# Recognizing a Mixed Surface: A Minibinder for a DUF4189 Protein

How can one small protein complement a surface that mixes aromatic rings, polar side chains and exposed backbone? Nonpolar groups favor burial, while polar groups stripped of water need new hydrogen-bond partners. A site on the DUF4189 domain-containing protein from Xanthomonas euvesicatoria poses this problem for a 63-residue minibinder. All structures and binding changes here are computed by a model rather than measured.

Target sequence: MLGAESALLHVRPLGFTDFIASAGTAQWGQVIGGQGVAACAPIPQPGSNLPQESRPTGKWIKTWGAIAMGWVGPIPYYGVPVGKLSKSDAESDALERCAKKGPKNCEIKLTYFNQCSAIAEPQTAENLIPDGSTTVFVGNASLDGAANQAAEECKAKNKNFDVGCKVIYNACSNQLFEKY

Starting binder: QHMSAFEKRYKRYEKIPGVTLYPKKINGIPAVLIEHKGEYYLDYNPIVYSLTKKQAEAFIASL

A model of the two together, with the target as the first chain:
């Protein structure tokens, strides 16, 4: 690194909003600046119980995840994007990721925002999914909550099969802070 | 119990060294005043506002 000449010395001291923009990026490879948000910096209008003369510094934006599933014979394949800026982007990406793995019958099983999800599969001792069994897709506010709920629902829905329920996917799509 | 988006942000704020948090509902919406290194902010969904010291004091007095 060059000796921090004048161009590098223009870096502002880190304040609270820099900290939450940096620390708040949920990161499964998300790049905040790459989100393509041409954010206008709205001037807040006094009109509710907001303090007078307050200045907006940034906003928490929602992010979307989706789960698509398809089959090649008895083998399931999934598309599981997170961190998308719209519902349609998340669903399109999920279907595309699923289809690239081979299935021609991919469909959306779950779409969610600002929360977590899990997939629980009913598997035999040989890790096979019985014909007629039910794979479970859940959304939940927490990572552990989604996994636990998926496992419990999977057990309930598949009690007539000789299977265990395995949580094979567990992730979140969390809010991002967009600094103005 | 389920954590809302606000509760997740609140947990992230709590981890910031030297932060003090003052939660309050405004018009039925969860909000929090954030004090950090002599600066004041208000998280009022979805915007984070910077506040003057006088504005922050008024907020705290209203708790």
């Amino acid at each position: 690194m060059l000796g921090a000449e004048s161009a590098l010395l223009h870096v502002r001291p880190l304040g609270f909003t820099d900290f939450i923009a940096s620390a708040g990026t949920a990161q499964w490879g998300q790049v905040i600046g790459g989100q393509g948000v041409a954010a206008c910096a709205p001037i807040p209008q006094p009109g509710s119980n907001l303090p007078q003369e307050s200045r907006p510094t940034g906003k928490w934006i929602k992010t979307w995840g989706a789960i698509a599933m398809g089959w090649v014979g008895p083998i399931p394949y999934y598309g599981v994007p997170v961190g998308k800026l719209s519902k349609s982007d998340a669903e399109s990406d999920a279907l595309e990721r699923c289809a690239k793995k081979g299935p021609k019958n991919c469909e959306i099983k779950l779409t969610y925002f600002n929360q977590c999800s899990a997939i629980a599969e009913p598997q035999t001792a040989e890790n096979l999914i019985p014909d007629g069994s039910t794979t479970v897709f859940v959304g939940n506010a927490s990572l552990d909550g989604a996994a636990n709920q998926a496992a419990e629902e999977c057990k309930a829905k598949n009690k007539n099969f000789d299977v265990g329920c395995k949580v094979i996917y567990n992730a979140c799509s969390n809010q991002l802070f967009e600094k103005y | 119990q389920h954590m809302s988006a606000f509760e997740k942000r609140y947990k992230r704020y709590e981890k910031i060294p030297g932060v003090t948090l003052y939660p309050k509902k405004i018009n039925g919406i969860p909000a929090v005043l954030i004090e950090h290194k002599g600066e004041y902010y208000l998280d009022y969904n979805p915007i984070v506002y910077s506040l003057t010291k006088k504005q922050a004091e008024a907020f705290i007095a209203s708790l």

Each trial modifies the current lead, the best design up to that point.

## 1. K8Q

The substitution K8Q, in the binder's first helix, makes predicted binding stronger. Lysine hydrogen-bonds to target N174 and the backbone of A141; glutamine bonds instead to the backbone of target N114. The backbone of binder A5 also gains a hydrogen bond to target Q175, while binder Y49 loses touch with target P44. A shorter, neutral side chain may seat the helix better against these polar loops. K8Q is carried forward.

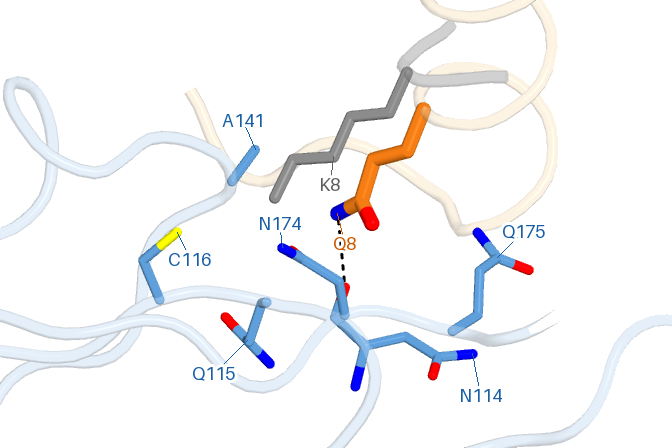
K8Q near target N114, A141 and N174, with the old side chain gray, the new one orange and target residues blue. Throughout, dashed lines are the polar contacts of just the one model drawn; some don't hold up in repeat predictions, and the text doesn't count them.

## 2. Q1Y, H36L and P46W

Together, Q1Y, H36L and P46W leave predicted binding about the same. The binder's N-terminal residue gives up only marginal contacts. In its second strand, L36 keeps histidine's contact with target F16 but not F19. Loop residue W46 retains the backbone hydrogen bond to target W60 and also rests against that residue. The added contact brings no net benefit in this combination, and the current lead stands.

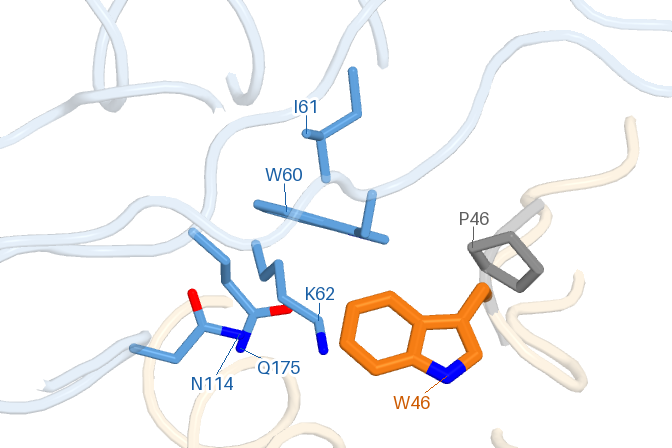
P46W beside target W60, I61 and K62.

## 3. R12Q and D43F

The pair R12Q and D43F comes out far behind in the prediction and is dropped. In the current lead, helical R12 lies against target W60 and hydrogen-bonds to the backbone of target Q175, while D43, in the binder's third strand, only grazes W60. The variant cannot be placed reliably. Losing arginine's reach is a plausible cause, but so is the bulk added at position 43.

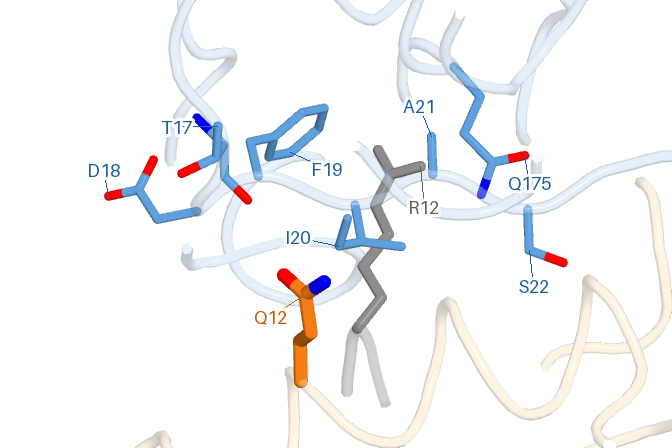
R12Q with target F19, I20 and Q175.

## 4. P17L, E39L and S50G

With P17L, E39L and S50G, predicted binding is much weaker, so none is kept. No dependable complex emerges. Binder P17, in a loop, and E39, in the third strand, have little or no target contact beforehand, whereas fourth-strand S50 pairs backbone to backbone with target R55. Flexible glycine could loosen that pairing, though either leucine might also disturb the binder's fold.

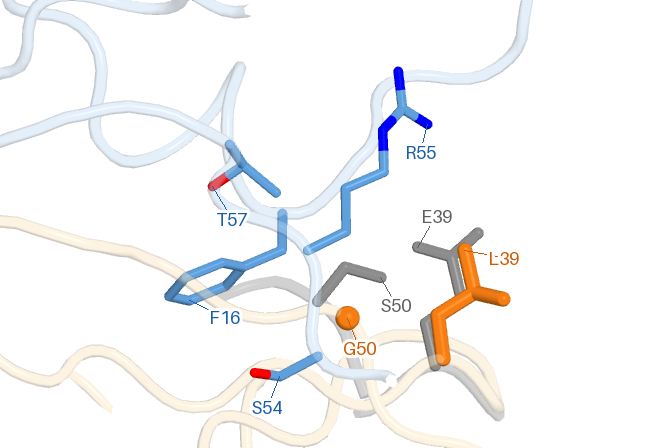
S50G and E39L superimposed on the current lead's pose, with target F16, S54, R55 and T57.

## 5. Q55M

Q55M, in the binder's second helix, makes no appreciable difference to the prediction. Glutamine touches target P51, and methionine extends that contact to E53 and S54. Covering these polar loop residues with a nonpolar chain probably earns little. The current lead keeps Q55.

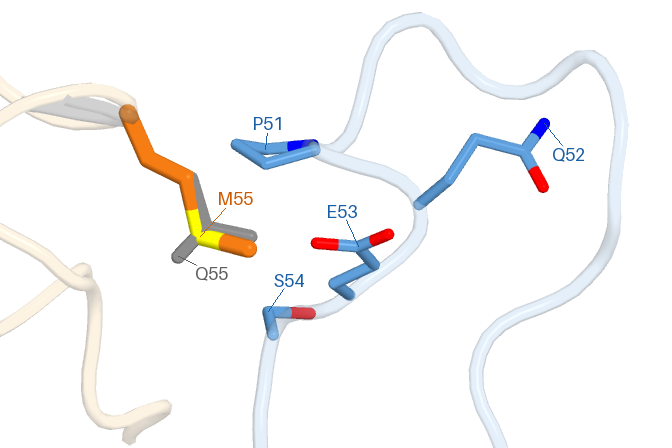
Q55M beside target P51, Q52, E53 and S54.

## 6. P17D, N27D and D43P

The modelled interface deteriorates sharply with P17D, N27D and D43P, and the set is discarded. The original residues only skim the target and the variant has no trustworthy placement, so contacts do not explain the loss. Proline, lacking a backbone NH, may disrupt the binder's third strand, but the new loop charges could also contribute.

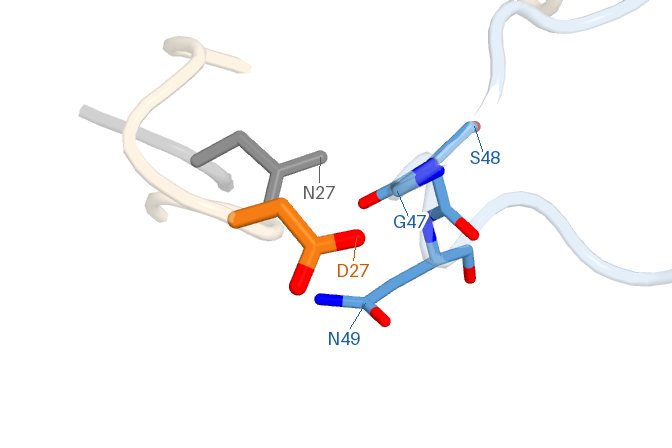
N27D overlaid on the current lead's pose, near target G47, S48 and N49.

## 7. Y49V

Y49V alone makes predicted binding far weaker. From the binder's fourth strand, tyrosine spreads across target L50, S54, R55 and P56; with valine, the model finds no convincing binding arrangement. Since valine generally suits strands, the likelier problem is the loss of the broad aromatic surface. Y49 stays.

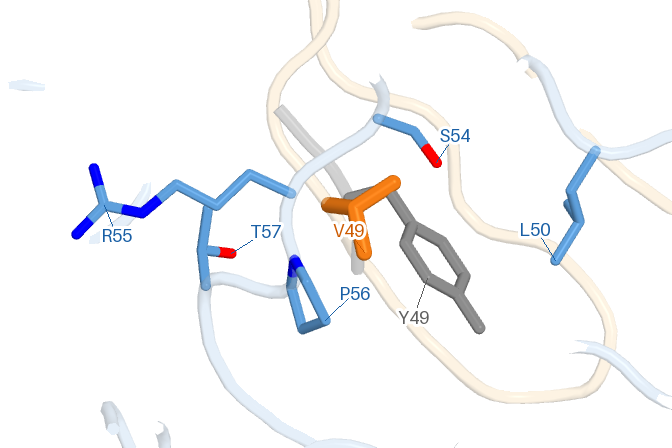
Y49V mapped onto the current lead's pose, among target L50, S54, R55 and P56.

## 8. A5D and R12W

Combining A5D and R12W in the first helix puts the design ahead in the prediction. Binder D5 keeps its backbone bond to target Q175 and now touches and hydrogen-bonds to target N114. Binder W12 exchanges arginine's contacts for packing against target F19, I20 and W28, plus a hydrogen bond to Q27. Both look chemically apt, a carboxylate beside an amide and an indole among hydrophobic groups, but their contributions cannot be separated. Both join the current lead.

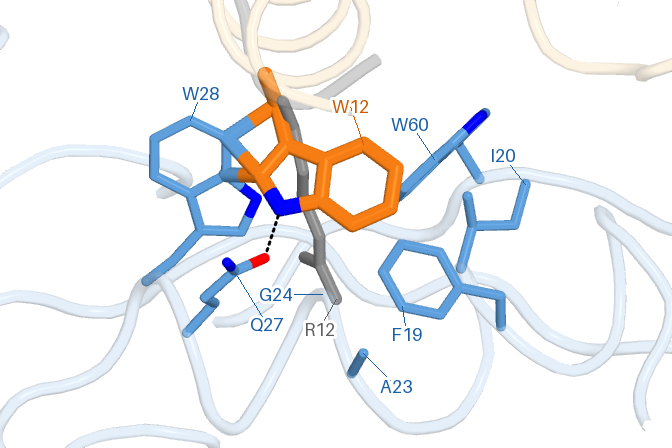
R12W among target F19, I20, Q27, W28 and W60.

## 9. H36K, Y41W and Q55P

With H36K, Y41W and Q55P, the modelled interface improves. Binder K36 contacts target L14 and F19 where histidine met F16. Third-strand W41 covers target L14, G15, F16 and F19, whereas tyrosine reached F16 and T17. Binder position 55 moves from target P51 to Q52.

The whole binder also shifts. Its Y13, V19 and I34 gain contact with target F19 as W12 leaves it, and its I16 and I34 leave target F16. Better enclosure of F19 may explain the gain, though no single substitution can claim it. All three are adopted.

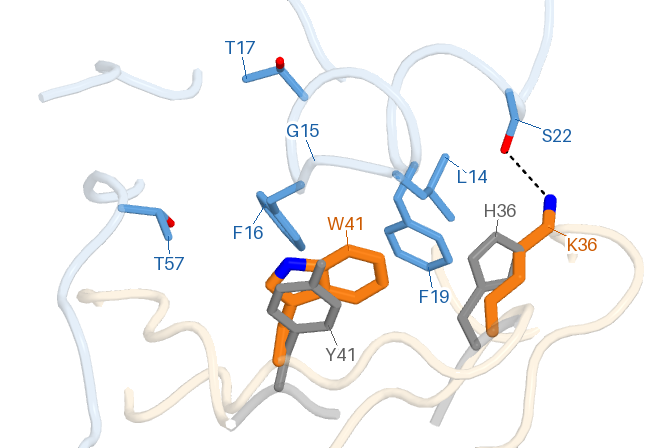
Y41W and H36K near target L14, G15, F16 and F19.

## 10. P46G

P46G finishes about level with the current lead in the prediction and is not retained. Glycine preserves the backbone hydrogen bond to target W60, as tryptophan does in trial 2. This loop position appears to work mainly through its backbone.

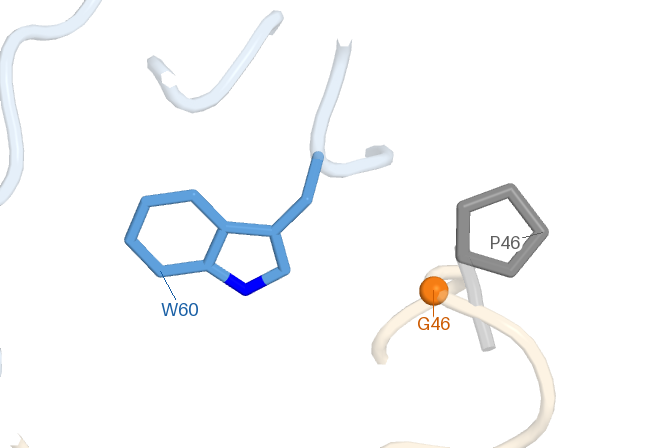
P46G next to target W60.

## 11. W12K, I34V and W41T

Predicted binding is weaker with W12K, I34V and W41T. Binder W12, by now nestled against target W28, W60 and Q175, gives way to a lysine that reaches only W28. Binder V34 touches target F16 rather than F19, and T41 replaces tryptophan's broad coverage with contacts to target F16 and I20. Binder Y13 also loses both target phenylalanines. Reduced hydrophobic burial is a reasonable reading of the combined effect, and the current lead is unchanged.

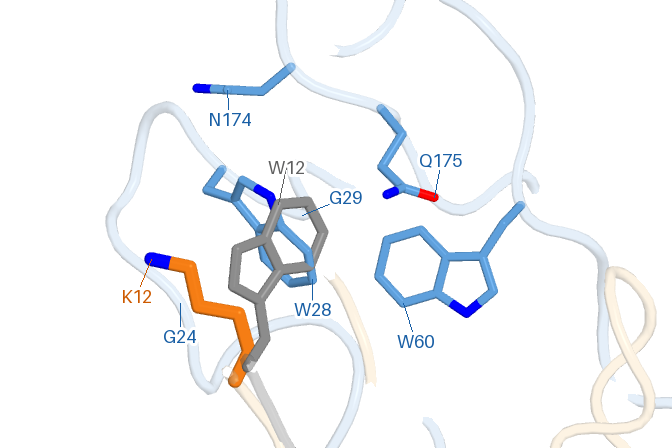
W12K with target W28, W60 and Q175.

## 12. S4T

After S4T, predicted binding is essentially unaltered. Neither residue holds a lasting target contact from this N-terminal loop. Elsewhere, binder N27 gains a hydrogen bond to the backbone of target S48, without evident benefit. Serine remains.

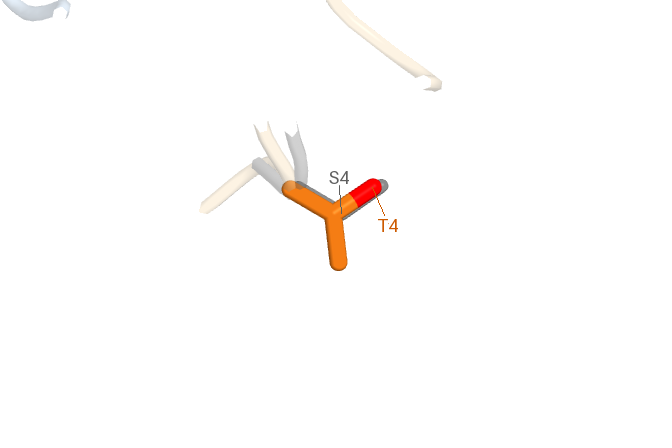
S4T, with no target residue near enough to be drawn.

## 13. I16M

The substitution I16M scarcely moves the prediction. From the loop after the binder's first helix, both side chains touch target F19 and A23. Methionine adds target I20, while binder K36 loses target L14. Either nonpolar chain seems adequate here, and the current lead keeps isoleucine.

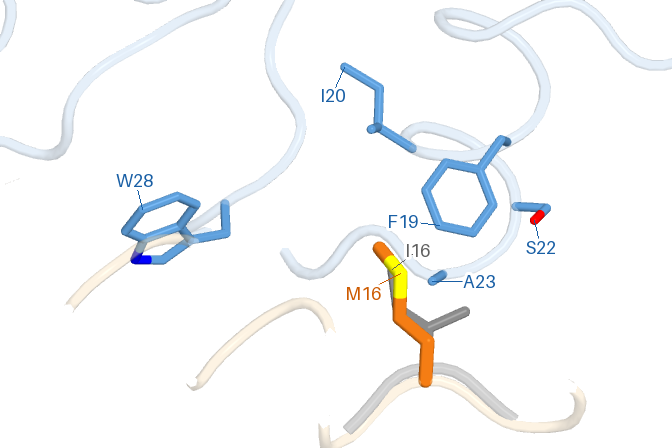
I16M beside target F19, I20 and A23.

## 14. R9A and T52R

R9A with T52R falls far behind in the prediction and is set aside. Binder R9, in the first helix, lies along target W60 and Q175 and hydrogen-bonds to the latter; alanine retains only the W60 contact. Binder D5 also stops packing against target N114. In the loop after the fourth strand, R52 turns threonine's hydrogen bond with target E53 into a salt bridge. Neither this nor new contacts from binder D43 and F59 rescues the design. Losing R9 is the likelier cause, although it is not tested alone.

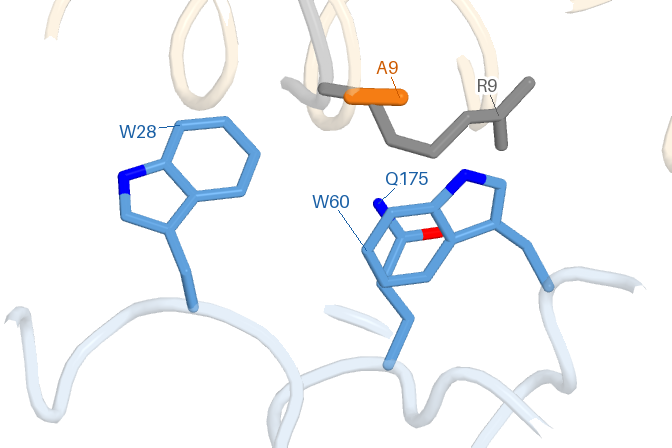
R9A near target W28, W60 and Q175.

## 15. W12L, I26Y and S50L

Under W12L, I26Y and S50L, the modelled interface deteriorates. Binder L12 keeps only target W60 among tryptophan's partners. Binder L50 preserves the backbone pairing with target R55 but loses serine's additional hydrogen bond. In the first strand, Y26 expands isoleucine's contact with target N49 to target L50 and P51, adding hydrogen bonds to that loop's backbone. The binder shifts, however, and its Y13, V19 and I34 leave target F19. Losses around the target's aromatic residues may outweigh gains at the loop. None of these substitutions is kept.

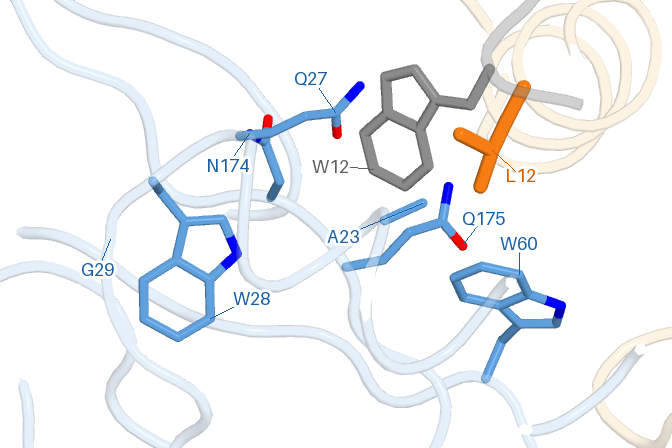
W12L with target W28, W60 and Q175.

## The resulting design

The best design is that of trial 9, carrying A5D, K8Q, R12W, H36K, Y41W and Q55P. Its predicted binding is far stronger than the starting binder's, and its interface is modelled with confidence.

Final sequence: QHMSDFEQRYKWYEKIPGVTLYPKKINGIPAVLIEKKGEYWLDYNPIVYSLTKKPAEAFIASL

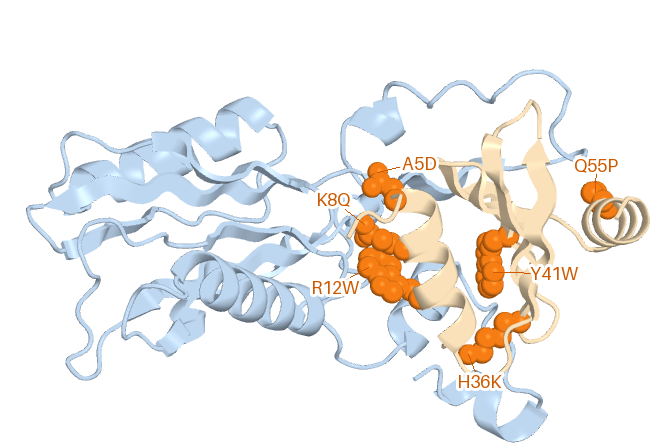
The final complex, with the target pale blue, the binder pale orange and side chains that differ from the start as orange spheres.

## What this target asks of a binder

The predictions favor broad nonpolar coverage of target L14, F16, F19, W28 and W60. Tryptophans at binder positions 12 and 41 supply it, supported by Y13, I16, V19 and I34. Alongside, they favor hydrogen-bonding side chains, binder D5, Q8 and R9, facing target N114 and Q175. Binder positions 46, 48 and 50 pair with the backbone of the target strand running from R55 to W60, with a large aromatic residue preferred at binder position 49.

The predictions argue against shrinking binder Y49. Less directly, because those substitutions come in groups, they disfavor trimming R9, replacing either tryptophan with a smaller residue, or putting proline at strand position 43 or glycine at 50. Extra contact from binder position 16, 46 or 55 is not in itself enough to strengthen predicted binding.